# Shaping a minibinder against methionine–tRNA ligase

The surface that this binder covers on methionine–tRNA ligase is built from several strands, a short helix and the loops around them. It mixes hydrophobic side chains with charged and polar ones. The binder is a 94-residue miniprotein with three helices and a small sheet.

Target sequence: MNFGDKMDINVKLEDFQKIDMRVGKIKEVKDIEGSKNLYHLIIDLGDKEYNSVAGIANAYKKEELIGKKVIVITNLEPRKIRGILSNCMILAAVDNDKISLLTIDKDLNVGSKIF

Starting binder sequence: EPEPREISEEEYERLVLEAEDQGINNLLVILLRALGLADVYMFKAVDASGRKVYVLAMKSRSGRYYTIAIPASLPWSEIRRRAFRAVEEVRRRR

Structure prediction before any mutation:
């Protein structure tokens, strides 16, 4: 049986490069009425503040989030989630129920580009 | 290997809410959205048999809605392969 005959779908570098990812800093963390898991995040990306709705309330307390630098996708179409217009997405690693936000290893300015 | 199943707009909206309530989508979902569907969501669930699955909720460019469940027991490379294949199949449908 040829294991290599599976349909491997490779993403072209040019398609990956369409995704705009940057270092952002969480400025505010708000509860969302009616949700136990979602936070409304206000994220500074240097050019402006962005809104994100993220399901991390079971993994992070608000105080440990404020000021945290995170990796953010900035060029997604805005989506209304629980009445909030979300225009960016923070990235996390997930292992079963465990969530760990992606961050930078060495410090860089807000708005720094990810390649 | 199962194929995507067409669903109603109402069922699609329920699946989307479940995905949003789980929170952060992984990068795979972002890449799947780049493949030319109108939208894709992915979340973990338990099927009727008690088995853990990843559920995709997909909206085609023509405005039709589809779902597929992928066993979570599979290696991640196989889950990714099946997810890409499902998106591609829906993209081909009218």
């Amino acid at each position: 049986m040829n294991f290599g005959d599976k349909m491997d779908i490779n993403v072209k570098l040019e398609d990956f490069q369409k995704i705009d990812m940057r270092v952002g800093k969480i400025k505010e963390v708000k509860d969302i009425e009616g949700s136990k898991n979602l936070y409304h995040l206000i994220i500074d990306l240097g050019d402006k503040e962005y809104n994100s709705v993220a399901g991390i309330a079971n993994a992070y307390k608000k105080e440990e989030l404020i000021g945290k630098k995170v990796i953010v996708i900035t060029n997604l179409e805005p989506r209304k989630i629980r009445g909030i217009l979300s225009n960016c997405m923070i990235l996390a690693a997930v292992d079963n129920d465990k969530i760990s936000l992606l961050t930078i290893d060495k410090d860089l300015n807000v708005g720094s580009k990810i390649f | 290997e199962p194929e995507p199943r067409e669903i109603s707009e109402e069922e699609y909206e329920r699946l989307v809410l479940e995905a949003e309530d789980q929170g952060i989508n992984n990068l795979l979902v972002i890449l799947l959205r780049a493949l030319g569907l109108a939208d894709v969501y992915m979340f973990k669930a338990v099927d009727a048999s008690g088995r853990k699955v990843y559920v995709l909720a997909m909206k085609s460019r023509s405005g039709r809605y589809y779902t597929i469940a992928i066993p979570a027991s599979l290696p991640w490379s196989e889950i990714r392969r099946r997810a890409f294949r499902a998106v591609e199949e829906v993209r081909r449908r009218r």

All structures and binding effects described here are computational estimates, and none has been checked by experiment. Each variant is made from the current lead, the best design up to that point, and is compared with it.

## The first helix and its surroundings

The first variant carries D21E, near the end of the binder's first helix. The starting design cannot be placed reliably on the target, so D21 has no known partners. The modelled interaction gets stronger, and the variant becomes the current lead. E21 forms a salt bridge with target R82, rests against and hydrogen-bonds to target S35, and makes a hydrogen bond to the backbone of target K36. Glutamate keeps the charge of aspartate but is one methylene longer, which probably brings these partners within reach.

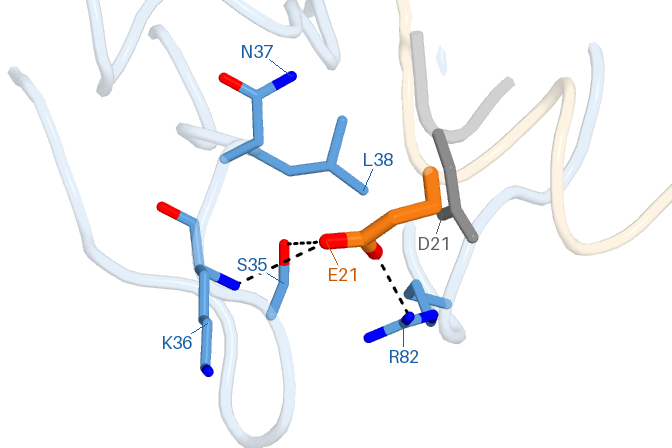
D21E beside target S35, K36 and R82, with the old side chain in gray, the new one in orange and target residues in blue. Throughout, dashed lines are the polar contacts of just the one model drawn; the text follows the consensus of the predictions, so the two can differ.

The next variant combines E20Q, Q22E, G23N and E88G. In the lead, E20 grazes target L38, K80 and I81, and the backbone of Q22 hydrogen-bonds to target N37. G23 makes a backbone-to-backbone hydrogen bond with target G55, while E88, in the third helix, brushes target F3 and G4. This set scores below the lead, and the binder no longer has a dependable position. An asparagine may crowd the close backbone approach at position 23, though any of the four mutations could contribute.

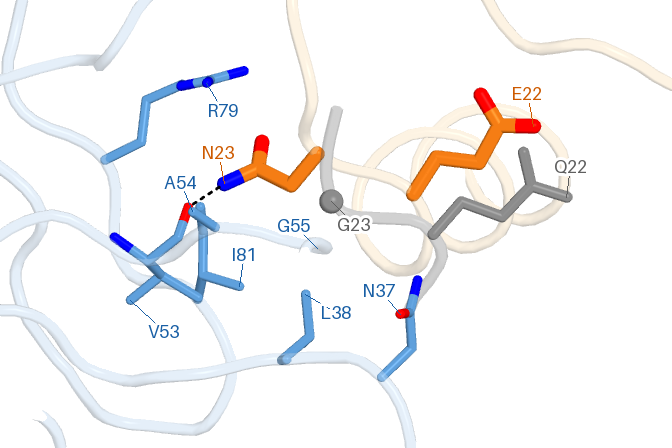
G23N and Q22E near target N37, V53, A54 and G55.

E21N comes together with I30M, K44I and R91I. E21 holds the polar network just described, and I30 lies against target L76 and M89. K44 pairs with target D97 and hydrogen-bonds to the backbone of target N96, while R91 has no lasting partner. The variant is predicted to weaken binding greatly, and its placement becomes uncertain. Removing the charges at binder positions 21 and 44 rules out their salt bridges, a plausible cause that is not tested separately.

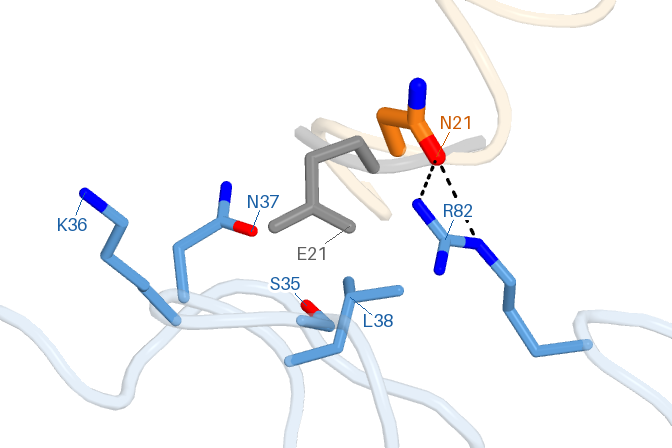
E21N next to target S35, K36 and R82.

## The second helix and the sheet

L31F changes a residue in the second helix that has no persistent target contact. It is paired with K52R in the second strand, where the lysine forms a salt bridge with target D97. The pair scores above the current lead and replaces it. F31 now settles against target V11 and I19, and R52 keeps the salt bridge. The larger ring probably reaches a hydrophobic patch that leucine misses, although the arginine may share the credit.

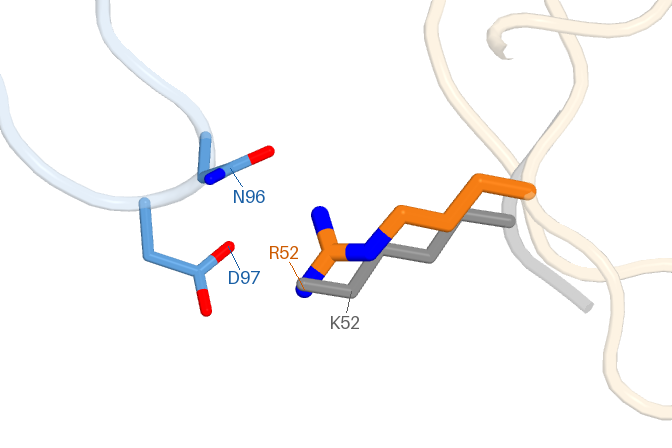
K52R alongside target N96 and D97.

## The loop after the first helix and nearby positions

G23A adds a methyl group to the glycine that bonds with the backbone of target G55. With it comes R81E, at a third-helix position with no regular partner. The modelled interaction gets weaker. A23 touches target A54 and E81 meets target I9, but the bond to G55 is gone. Binder E21 also stops packing against target S35, and binder Q22 loses its bond to target N37. Even a small side chain may displace this stretch of backbone, though the charge reversal at 81 could matter too.

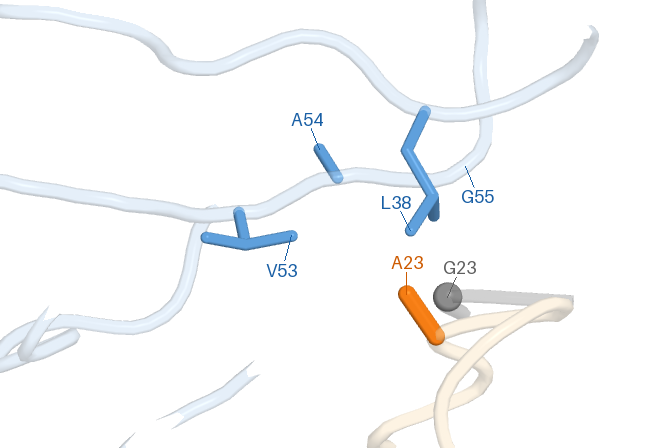
G23A near target V53, A54 and G55.

E20K and Q22P alter the glutamate that skims target L38, K80 and I81 and the glutamine whose backbone bonds to target N37. The variant scores far below the lead, with no trustworthy binding geometry. Proline lacks an amide hydrogen and restricts the backbone, so it may distort the end of the helix. The new lysine could also be repelled by target K80.

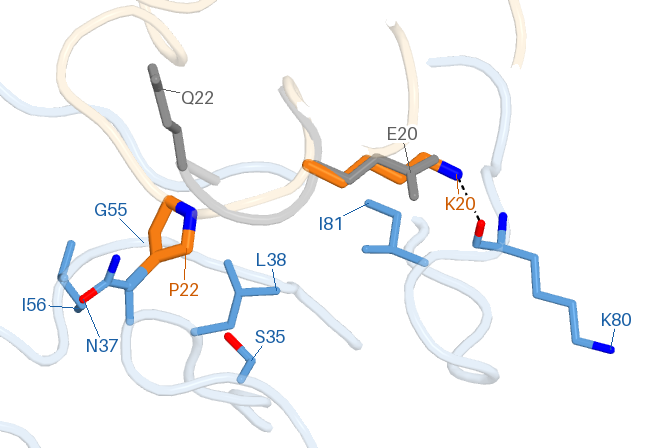
Q22P and E20K with target N37, L38, K80 and I81.

Another variant pairs Q22M, at the same backbone contact with target N37, with S73D in a binder loop that makes no consistent contact. Together they are predicted to weaken binding. M22 keeps the backbone bond, D73 finds no partner, and binder E20 fits more closely against target I81. Farther away, binder K44 loses its bond to target N96, and binder F84 leaves target M7. The local contacts do not explain the decline.

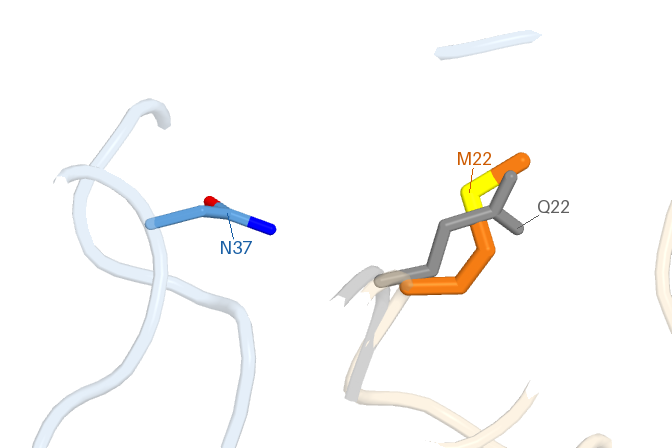
Q22M beside target N37.

E21Y is tried with L35A, R81K and F84Y. In the lead, E21 engages target S35, K36, N37 and R82. Binder L35 just reaches target M1, R81 has no stable contact, and F84 leans on target M7. The modelled interaction gets much weaker, and the complex cannot be modelled with confidence. Tyrosine is bulky and cannot form the salt bridge to target R82. As with E21N, the result suggests a need for glutamate, but other mutations again accompany the change.

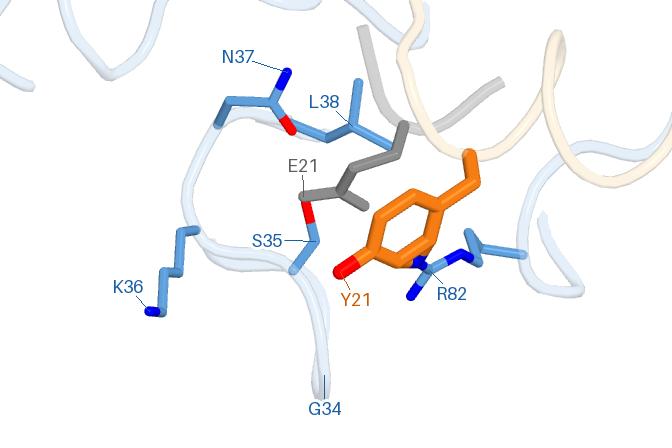
E21Y among target S35, K36, N37 and R82.

## The third helix and the sheet

R80V, on its own, replaces a third-helix arginine that makes only slight contact with target I9. It scores below the current lead. Valine also only grazes I9, and binder L27 loses its packing against target L91. In this background, the shorter side chain seems to add nothing locally while a contact elsewhere loosens.

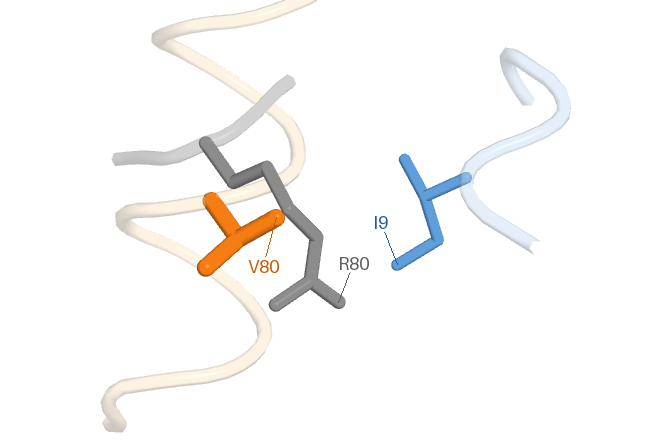
R80V next to target I9.

A34M lengthens a second-helix residue that has no sustained contact. Its companion, K44R, changes the first-strand lysine that hydrogen-bonds to the backbone of target N96. The variant is predicted to strengthen binding and becomes the lead. M34 reaches target D15, and R44 lies along target V94 in place of the old hydrogen bond. Binder I24 gains contact with target I56, while binder F84 parts from target M7. Both new side chains are long and flexible and probably cover more surface, but their contributions cannot be separated.

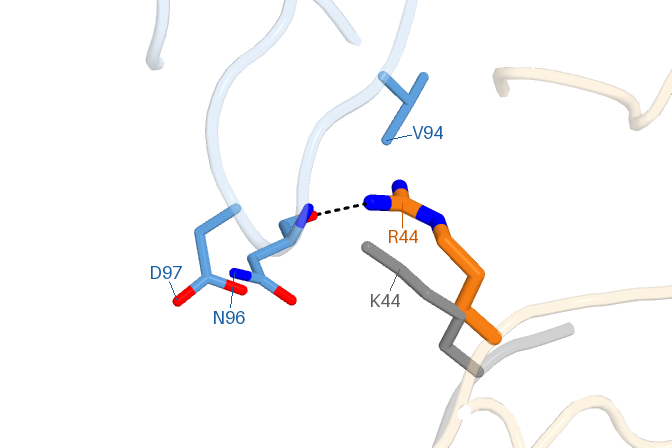
K44R near target V94, N96 and D97.

## The loop and the central strands

G23S and R44V replace the glycine bonded to target G55 and the arginine lying along target V94. The modelled interaction weakens. S23 keeps the G55 bond and adds one to the backbone of target V53, yet binder Q22 loses its bond to target N37. V44 makes no lasting contact, probably because it is too short. An added hydrogen bond evidently does not guarantee a better design when other contacts go with it.

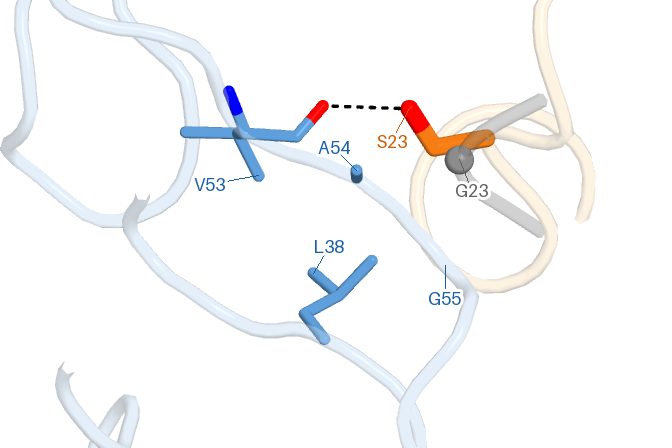
G23S by target V53, A54 and G55.

L27I changes the second-helix leucine that sits against target L91, and it is combined with R80V at the light contact with target I9. The variant scores about level with the lead, which stays in place. I27 touches target M89 and L91 only lightly, V80 now fits against I9, and binder I24 loses its packing against target G55. The gains and losses appear to cancel.

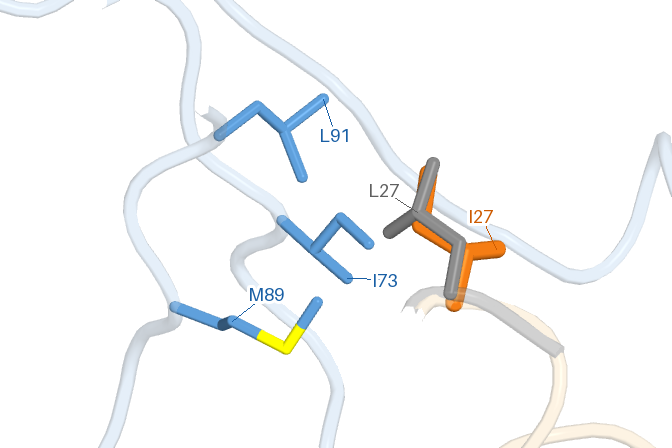
L27I with target I73, M89 and L91.

N25T alters a loop residue that rests on target M89, while Y41F removes the first-strand hydroxyl that can hydrogen-bond to target R79. Predicted binding is essentially unchanged, and the lead is kept. T25 only skims M89, and the F41 ring lies against R79. An aromatic face can pair well with arginine, which may offset the lost hydrogen bond.

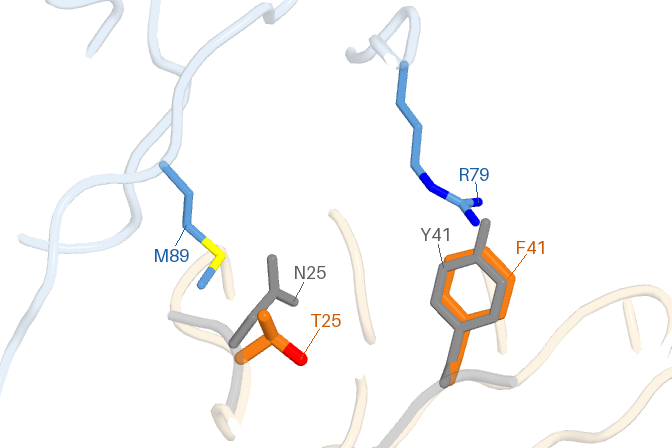
Y41F and N25T beside target R79 and M89.

The next variant joins N25T, L27I, Y41F and R80V, at the positions facing target M89, L91, R79 and I9 respectively. It scores above the lead, and all four mutations are carried forward. F41 and V80 pack against R79 and I9, T25 stays in light contact with M89, and I27 brushes target I73, M89 and L91. Binder F31 also extends its contact to target D15. Neither pair helps alone, and R80V scores lower by itself in an earlier lead, so the benefit seems to depend on the combination, perhaps through a small shift in how the binder sits.

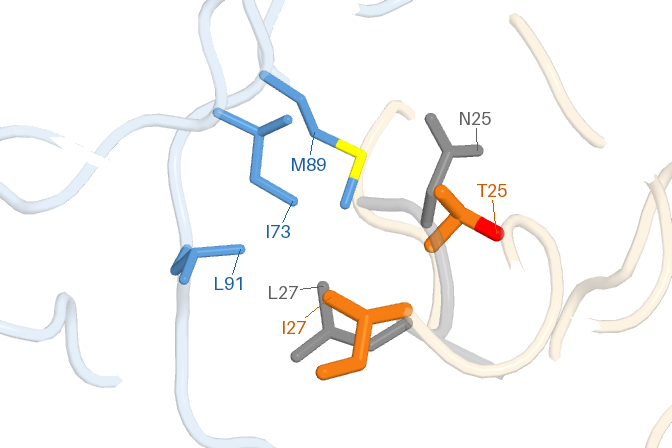
L27I and N25T near target I73, M89 and L91.

Q22N shortens the residue whose backbone bonds to target N37, with no other mutation. This is predicted to weaken binding. The backbone bond survives and binder R44 gains contact with target N96, but binder I24 pulls away from target I56 and A92. A side chain can thus matter even where the direct contact uses the backbone, possibly by shaping the neighbouring loop.

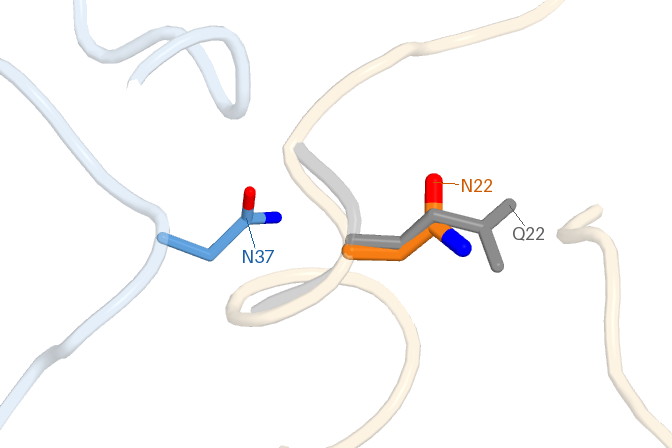
Q22N next to target N37.

I24H and R52H put histidine at two sites. I24 nestles among target G55, I56 and A92. R52 lies against and hydrogen-bonds to target N96, and forms a salt bridge with target D97. The modelled interaction gets far weaker. Neither histidine holds a target contact, binder F31 loses target D15, and binder R44 trades its packing against target V94 for a bond to N96. Histidine is probably too polar for the first site and too short and weakly charged for the second, though either could account for most of the loss.

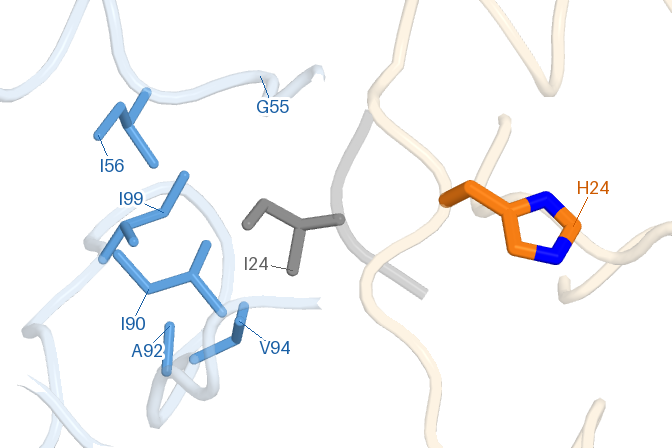
I24H among target G55, I56, A92 and V94.

## The patch around the target's helix

I30L and F31L change neighbours in the binder's second helix. I30 contacts target I19 and L76, and F31 spreads across target V11, D15, F16 and I19. The variant scores below the current lead. L30 retains only L76, and L31 hardly reaches V11. Binder M34 also loses target D15, and binder R81 loses target I9. Shape and size seem to matter as well as hydrophobicity, in line with the earlier gain when F31 arrives alongside R52.

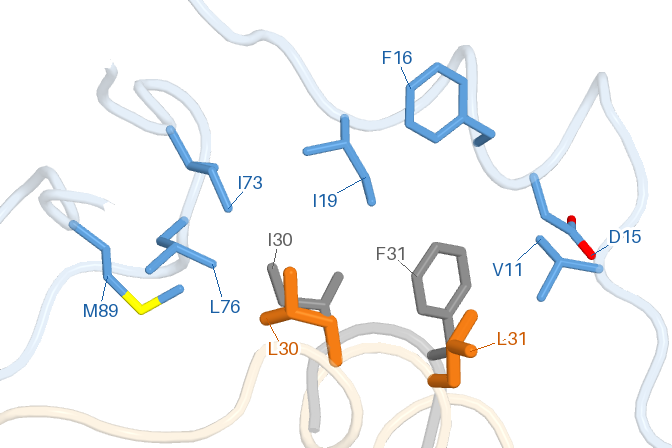
I30L and F31L facing target V11, D15, F16, I19 and L76.

## What this target wants from a binder

The best design carries D21E, N25T, L27I, L31F, A34M, Y41F, K44R, K52R and R80V. It scores far above the starting design, and its predicted interface is well defined.

Final binder sequence: EPEPREISEEEYERLVLEAEEQGITNILVIFLRMLGLADVFMFRAVDASGRRVYVLAMKSRSGRYYTIAIPASLPWSEIVRRAFRAVEEVRRRR

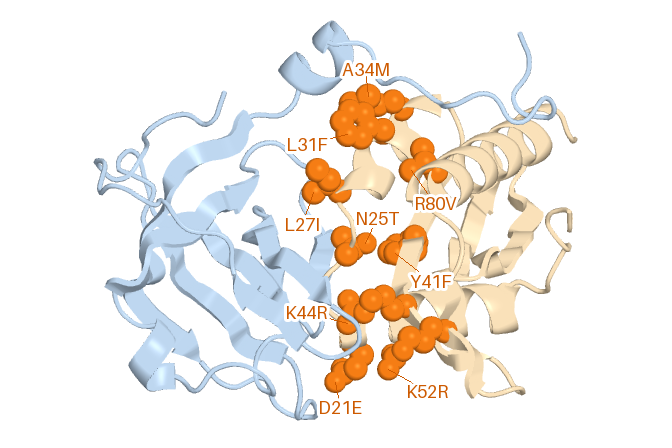
The final complex, with the target in pale blue, the binder in pale orange and side chains that differ from the start as orange spheres.

The predictions favor glutamate at binder position 21, long and charged enough to link target S35 and R82. They favor glutamine at 22 and glycine at 23, whose backbones meet target N37 and G55, followed by isoleucine at 24 against target I56 and A92. Binder I30, F31 and M34 cover the area formed by target V11, D15, F16, I19 and L76, where the aromatic ring at 31 has the broadest reach.

On the binder's sheet, the models favor long basic side chains, with R44 along target V94 and R52 at target N96 and D97. Target R79 takes the ring of binder F41 and a salt bridge from binder D39, although binder R33 leaves an untested like charge nearby. The binder's third helix covers target F3, K6 and I9, with V80 favored only in combination with T25, I27 and F41.

The predictions argue against neutral replacements at binder position 21, other residues at 22, any side chain at 23, histidine at 24 and 52, and shorter side chains at 31 and 44. Most of these warnings come from variants with several mutations, so they are less certain for any single position.